The target was a tautomerase from Actinomycetes. Its binding site spanned two helices, the adjoining loops and the C-terminal tail, a surface that mixed charged side chains with small residues and exposed backbone.

Target sequence: MPSLQLDIHSELLPPEKQALARAMSEEYSRIMGSDPKLMTIVIRNLPNGSIWHCTDDEPVPGTLLMCDVRVGRDRATRHRLADRLIDLITARTGVGREDIKVEFTQHTGDEMFHPFLGGFNRDWDESEASADP

The starting design was an 87-residue minibinder: MSRKERLALVRLRMRYARNSIEAAEDHRKKTKKEIKEVKKRMRENGDTPKDKFILKVLEREYRDLLEIKKLKERILKALKKEEKRLQ

Computed backbone of the complex, before any changes:
Amino acid sequence: MPSLQLDIHSELLPPEKQALARAMSEEYSRIMGSDPKLMTIVIRNLPNGSIWHCTDDEPVPGTLLMCDVRVGRDRATRHRLADRLIDLITARTGVGREDIKVEFTQHTGDEMFHPFLGGFNRDWDESEASADP
Amino acid sequence: MSRKERLALVRLRMRYARNSIEAAEDHRKKTKKEIKEVKKRMRENGDTPKDKFILKVLEREYRDLLEIKKLKERILKALKKEEKRLQ
């Protein structure tokens, strides 16, 4: 059961956040081969001055997408996901592609707990990618 | 907020609108190509529930990107008028 957390300075209204969350969950499911109904998407509009990307000079305002996912998808697949999620965010917010940092954390299924699953999740495997959505 | 500050904010919002328009158009073209690839696969191999889901996702994204571009173009036009007024 993945969770994606977006921290962004851009102004988004709740319907815009809902539409972005839908798009992100659908792209995730398409690319990562998992059920879109098990995702949690967090979208936080933060006041200016909340998020900073550190540079060789002064820190600059930034945007951060944390992708907490199950292990089992390779680097190329995660690269495609990051590109697509950046595309969705830029299209809907105008934040430049270069200002969006994506970080992945990968876990086994038993590090994810949800009452809907009756407890801990299972590890991801290829059979899930071929299953009906 | 001073006139100078208001002008800077309008210009920032114009930059965001331009970025959105460009990204939406680029993404729409990529999505259209993917739609064609999925439809070809379905013709050659038959419809599967997975391919039907993928196609539904891509077609929704295509429609959404058209609407986003139209919206951002209207917003940019309004911002250009406001910029002119503040200059």

The binder's first helix ran along target residues R84 to G94, while its second lay over R22 to R30 and reached R92 and the tail, A129 to P133. All structures and binding changes here were computed, and none was measured in the lab. Every mutation was made in the binder, starting from the best design so far.

The first trial, K30G, removed a first-helix lysine that formed a salt bridge with the target's D87. Applied to the starting design, it was predicted to be binding-neutral. Glycine made no lasting contact, which suggested that the bridge contributed little, as is common for charge pairs exposed to water. The lysine stayed.

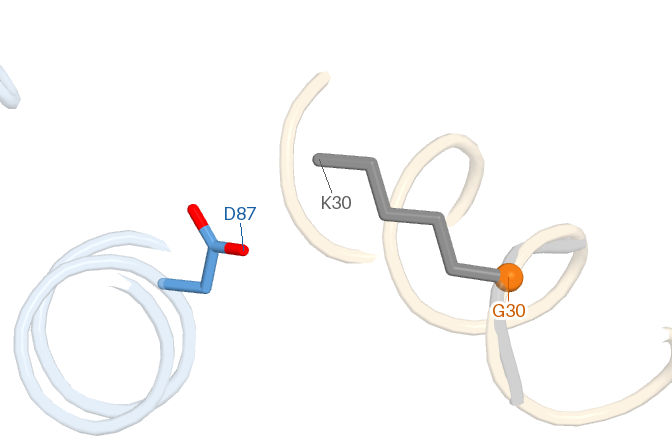
The K30G mutation beside target D87, with the old side chain in gray, the new one in orange and target residues in blue. These views use one predicted model apiece and draw its polar contacts as dashes; the text counts only contacts that most of the models share.

K72W replaced a second-helix lysine that only grazed the target's A91 and R92. In this variant, predicted recognition of the target was poorer. The tryptophan hydrogen-bonded to the backbone of A91, but the binder's R60 stopped resting against target R22. The rigid ring may have shifted the helix, and the mutation was dropped.

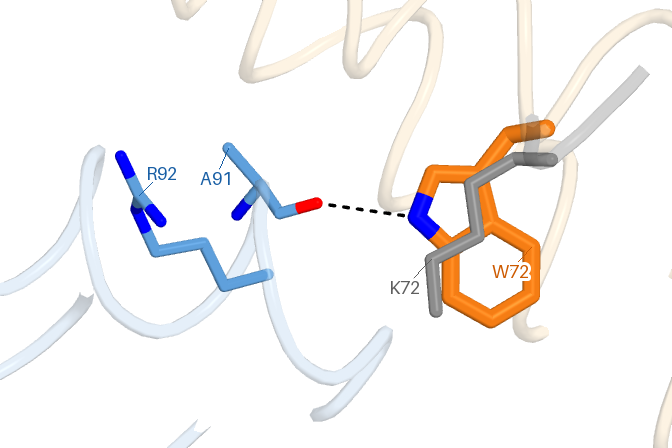
The K72W mutation with target A91 and R92.

R13K shortened a first-helix residue that paired with the target's E11. With it in place, modelled binding stayed level. Lysine kept the positive charge but did not hold on to E11, so this salt bridge also looked dispensable. The design was left as it was.

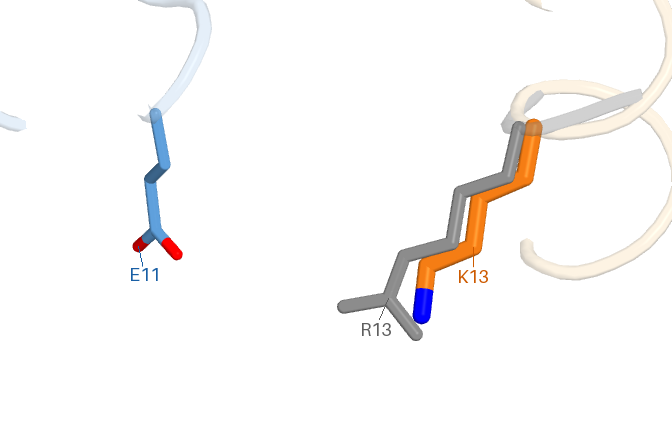
The R13K mutation with target E11.

F53W enlarged a second-helix aromatic residue that lay against the target's S29 and P133. It was predicted to favor binding. Tryptophan kept those contacts and added target R30, while salt bridges appeared from the binder's D26 and E34 to target R97 and R80. The broader ring probably filled the space between the target's helix and tail more completely. This became the best design so far.

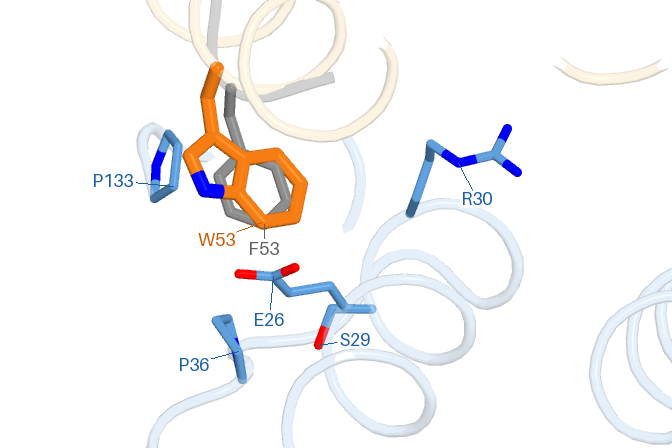
The F53W mutation among target E26, S29, R30, P36 and P133.

The next trial combined W53L, at the ring touching target S29, R30 and P133, with D64E, at a second-helix aspartate bridging to target R22 and R92. Computed recognition was poorer. Glutamate preserved the bridges, whereas leucine reached only P133, and the binder's P49 lost target D132. The missing ring was the likelier cause, although neither mutation was tested alone. Both were discarded.

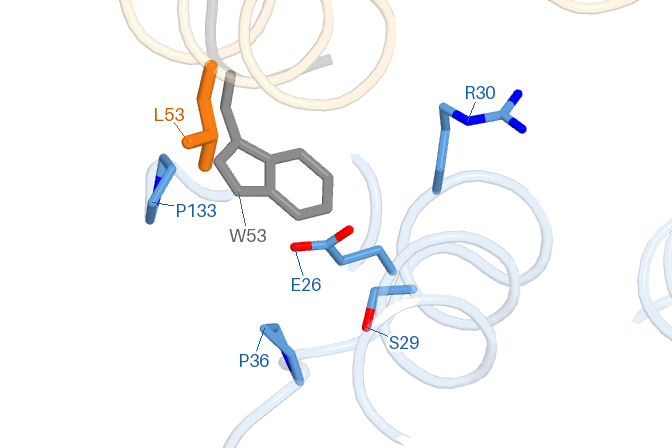
The W53L mutation among target E26, S29, R30, P36 and P133.

S20F replaced a first-helix serine that hydrogen-bonded to the backbone of target T90, A91 and G94. With phenylalanine there, predicted binding fell. The ring settled against target R92, T93 and G94 without those bonds, and the binder's N19 lost its hold on G94. It was probably too bulky for so close an approach to the target's backbone, and serine was retained.

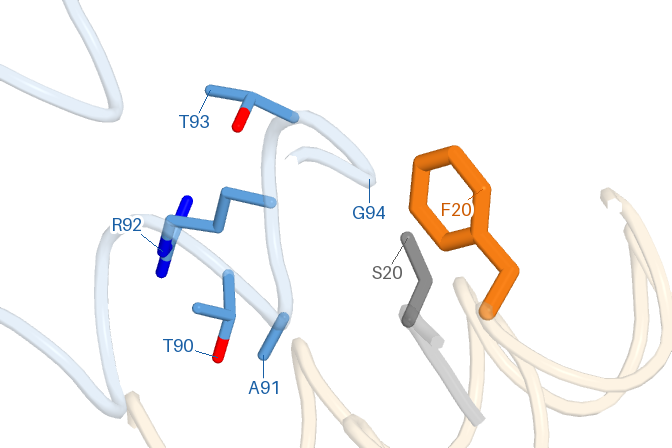
The S20F mutation with target T90, A91, R92, T93 and G94.

K50R changed a lysine near the start of the second helix that, in the best design so far, only brushed the target's tail at A129 and A131 to P133. The mutation was predicted to favor binding. Arginine hydrogen-bonded to the backbone of target S29 and A129. Its branched guanidinium group can donate in several directions, which probably let it link helix and tail. It was carried forward alongside W53.

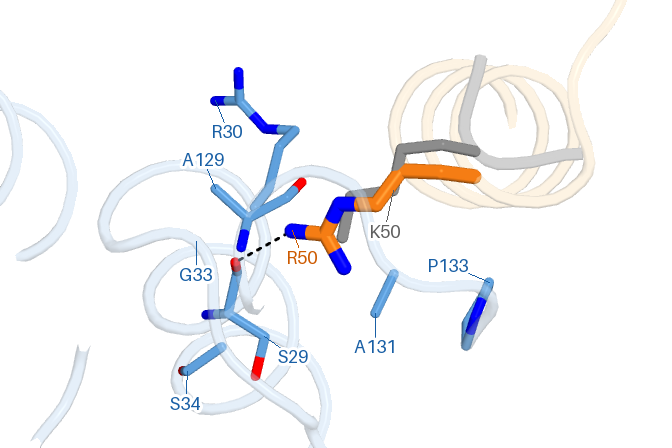
The K50R mutation among target S29, R30, G33, S34, A129, A131 and P133.

P49I altered the neighboring proline, which rested against the target's D132. Modelled recognition was intact. Isoleucine made the same contact, and the binder's R50 also leaned on target P133. The position did not appear to need a proline ring, but with no clear gain the mutation was set aside.

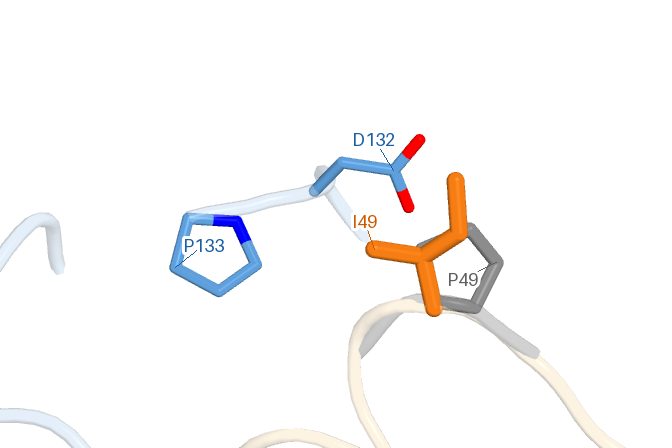
The P49I mutation with target D132 and P133.

H27L replaced a first-helix histidine lying against the target's R84 and D87. With leucine in place, predicted binding rose. It kept those neighbors and reached target L88, so a better nonpolar fit was the likely reason. The gain came even though the binder's bridges to target R97 and R80 disappeared. L27 joined the best design so far.

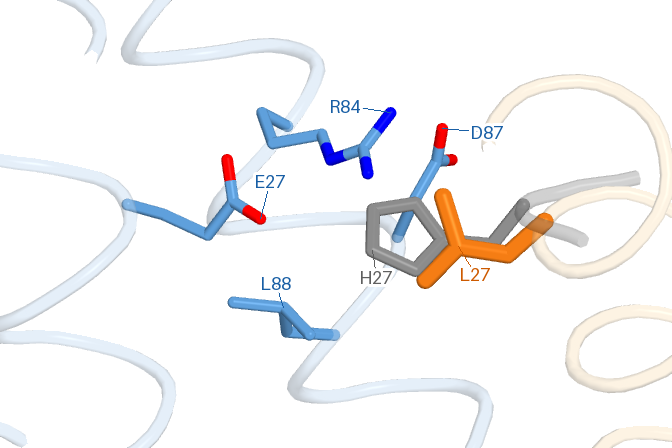
The H27L mutation among target E27, R84, D87 and L88.

A24K put a long, charged side chain in place of a first-helix alanine that lightly touched the target's A91. It was predicted to disfavor binding strongly. Lysine hydrogen-bonded to the backbone of A91, but the binder's S20 lost its bonds to target T90 and G94, and the binder's K30 came near the like-charged target R97. Crowding may have displaced the helix. The mutation was rejected.

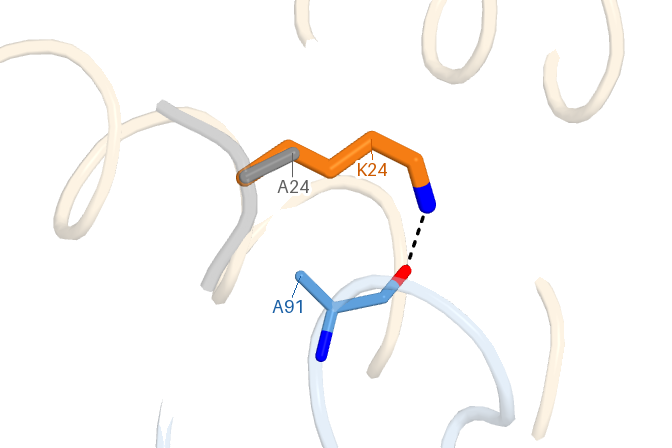
The A24K mutation with target A91.

E34D shortened a first-helix glutamate that formed salt bridges with the target's R30 and R84. In this variant, computed recognition was intact. Aspartate reached the same arginines, whose long, flexible side chains could presumably make up the distance. Glutamate remained in the design.

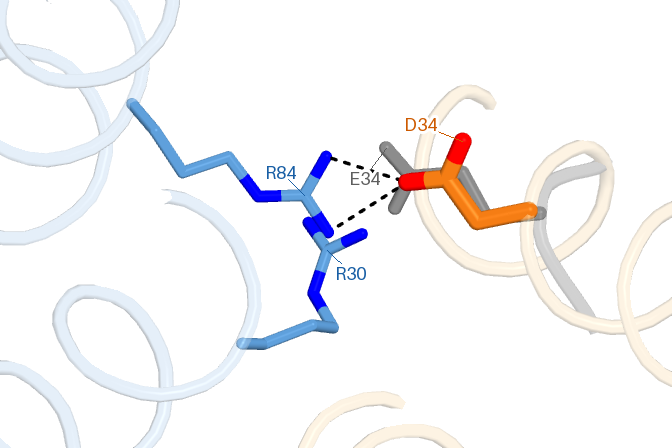
The E34D mutation with target R30 and R84.

I54W enlarged a second-helix residue that sat against the target's R30. With it in place, predicted binding fell. Tryptophan spread over target E26, E27 and R30, but on the other helix the binder's L27 lost target R84, and its S20 lost bonds to T90 and G94. The added bulk may have tilted the binder, so that a wider local contact cost fit elsewhere. Isoleucine was kept.

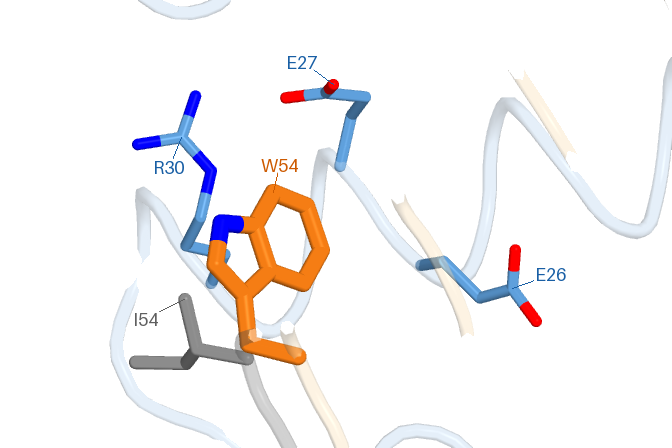
The I54W mutation with target E26, E27 and R30.

L27I and W53A came together, changing the leucine against target R84, D87 and L88 and the tryptophan against target S29, R30, P36 and P133. The pair was predicted to disfavor binding. Isoleucine kept the leucine's partners, but alanine touched only P133, and the binder's R50 lost its bond to target S29. As with W53L, this pointed to the lost ring without isolating it. Neither mutation was adopted.

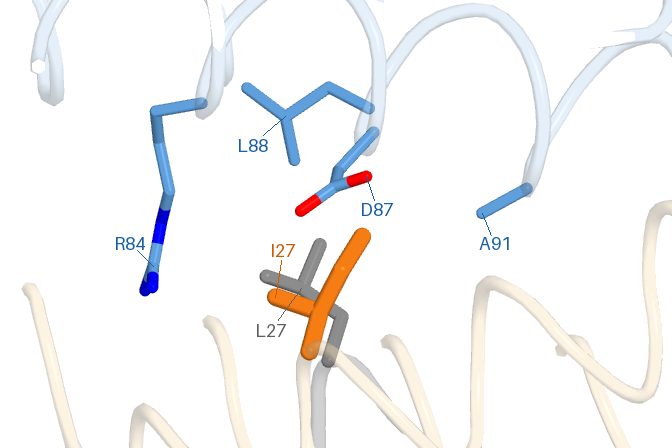
The L27I mutation among target R84, D87, L88 and A91.

Another trial paired A24S, at the alanine skimming target A91, with T31V, at a first-helix threonine hydrogen-bonded to target R84. Predicted recognition was better. Serine and valine made only light contact with those same partners, while the binder's R50 settled against target A129 and S130. The contacts did not clearly explain the gain, and neither mutation could be credited alone. The binder's S20 again lost its bonds to T90 and G94, so that loss was unlikely to explain the earlier setbacks by itself. Both mutations were carried forward.

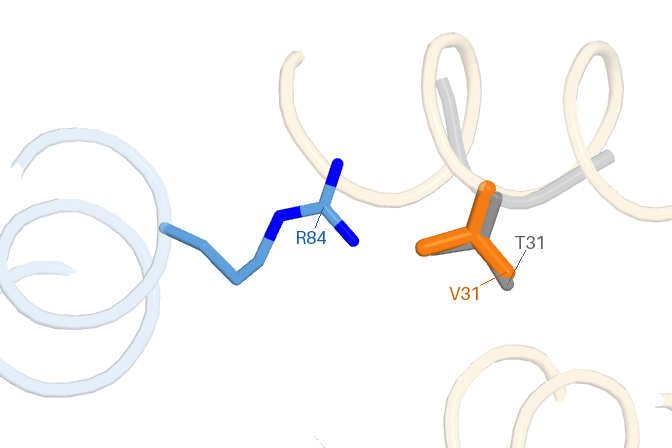
The T31V mutation with target R84.

S20A and A23L changed the serine still bonded to the backbone of target A91 and a first-helix alanine nestled against target T90 and A91. With both in place, modelled binding fell. A20 made only faint contact, while L23 extended to target D87 and R97. The binder's D64 lost its bridge to target R92, and its K72 bonded to that residue's backbone. Either the missing hydroxyl or the added bulk could have been responsible, and the pair was dropped.

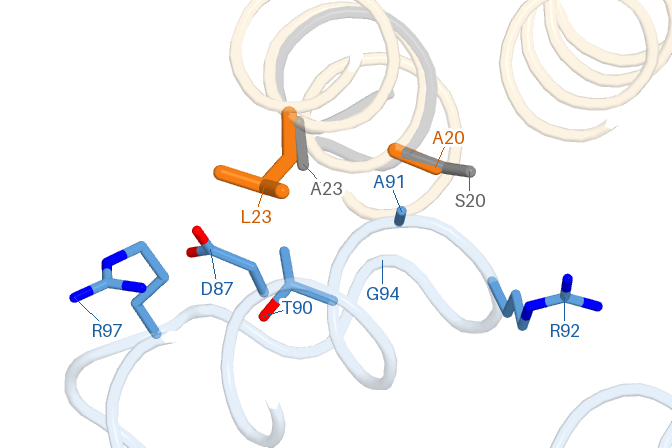
The A23L and S20A mutations among target D87, T90, A91, R92, G94 and R97.

S24W and P49M replaced the serine at the edge of target A91 and the proline against target D132. Together they were predicted to disfavor binding strongly. Methionine kept the D132 contact, tryptophan hardly engaged A91, and the binder's S20 regained its bonds to T90 and G94, so the contacts offered little explanation. Because P49I had been tolerated and A24K had not, bulk at position 24 was the stronger suspect. Both were discarded.

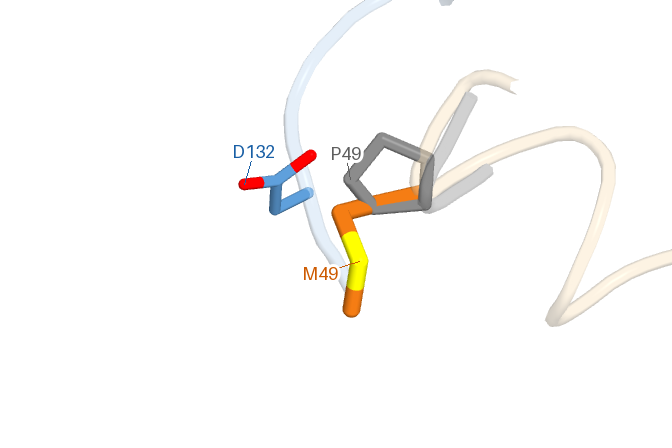
The P49M mutation with target D132.

S20A was then tried alone, removing the hydroxyl bonded to the backbone of target A91. Computed recognition was intact. Alanine sat loosely by target T90, A91 and G94, and the binder's D64 and K72 rearranged as they had in the double mutant. This implicated A23L in that earlier decline, and suggested that small size mattered more than hydrogen bonding at position 20. Serine stayed.

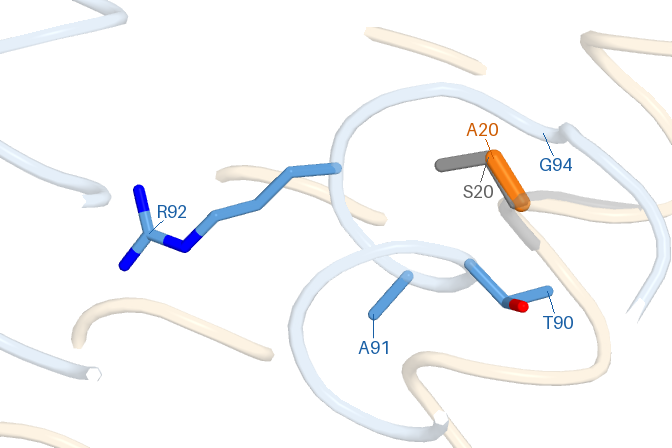
The S20A mutation with target T90, A91, R92 and G94.

R13E reversed the charge of the arginine paired with target E11. With it in place, predicted binding stayed level. Glutamate found no stable partner, and the binder's R50 slipped off target S130. Together with R13K, this suggested that the position was peripheral, with room to turn away from E11. The mutation was not kept.

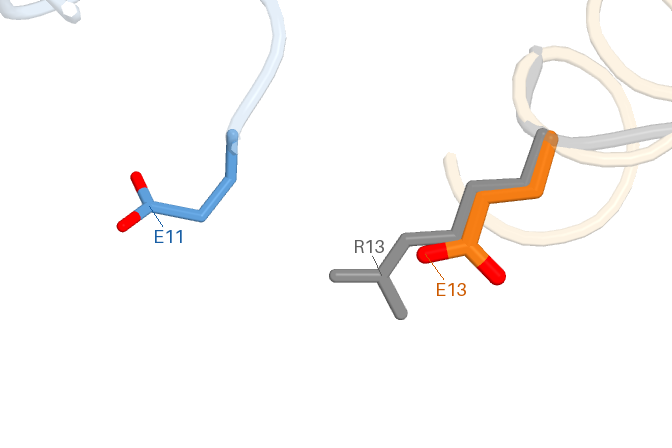
The R13E mutation with target E11.

D64Q removed the charge from the aspartate that bridged to target R92. It was predicted to be binding-neutral. Glutamine hydrogen-bonded to the same arginine, so a neutral polar partner appeared to suffice. The best design so far was unchanged.

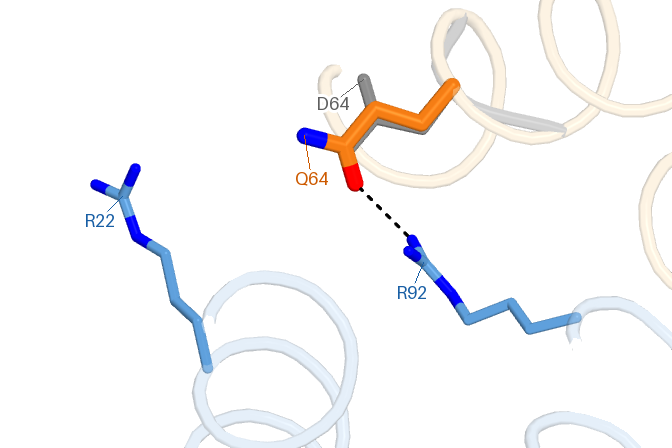
The D64Q mutation with target R22 and R92.

The best design overall carried A24S, H27L, T31V, K50R and F53W. It was predicted to bind far better than the start, with a confidently modelled interface.

Final sequence: MSRKERLALVRLRMRYARNSIEASEDLRKKVKKEIKEVKKRMRENGDTPRDKWILKVLEREYRDLLEIKKLKERILKALKKEEKRLQ

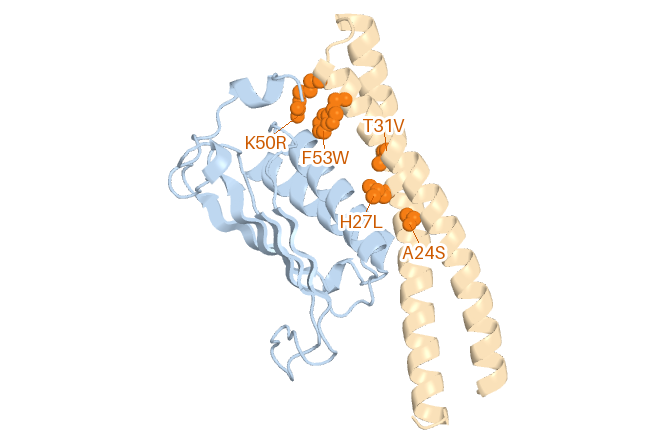
The whole final complex, with the target in pale blue, the binder in pale orange and side chains that differ from the start as orange spheres.

For this target, the predictions favored a close fit in two places. Between the target's S29–R30 helix and its tail, they favored tryptophan at binder position 53 and arginine at 50 to bond with exposed backbone. Both variants that shrank residue 53 fared worse, though each carried a second mutation. On the other helix, they favored a nonpolar side chain such as leucine at binder position 27, against target R84, D87 and L88. Serine at 24 and valine at 31 were favored as a pair.

Where the binder passed target T90 to G94, the predictions favored small residues at binder positions 20, 23 and 24. They argued against phenylalanine at 20, lysine at 24 and, less directly, leucine at 23 and tryptophan at 24. Tryptophan at binder position 54 or 72 was also disfavored despite making new contacts. Salt bridges from binder positions 13, 30 and 64 could each be given up without a clear predicted cost, and either acid served at 34, so the predictions rewarded side chains sized to the surface more than individual charge pairs.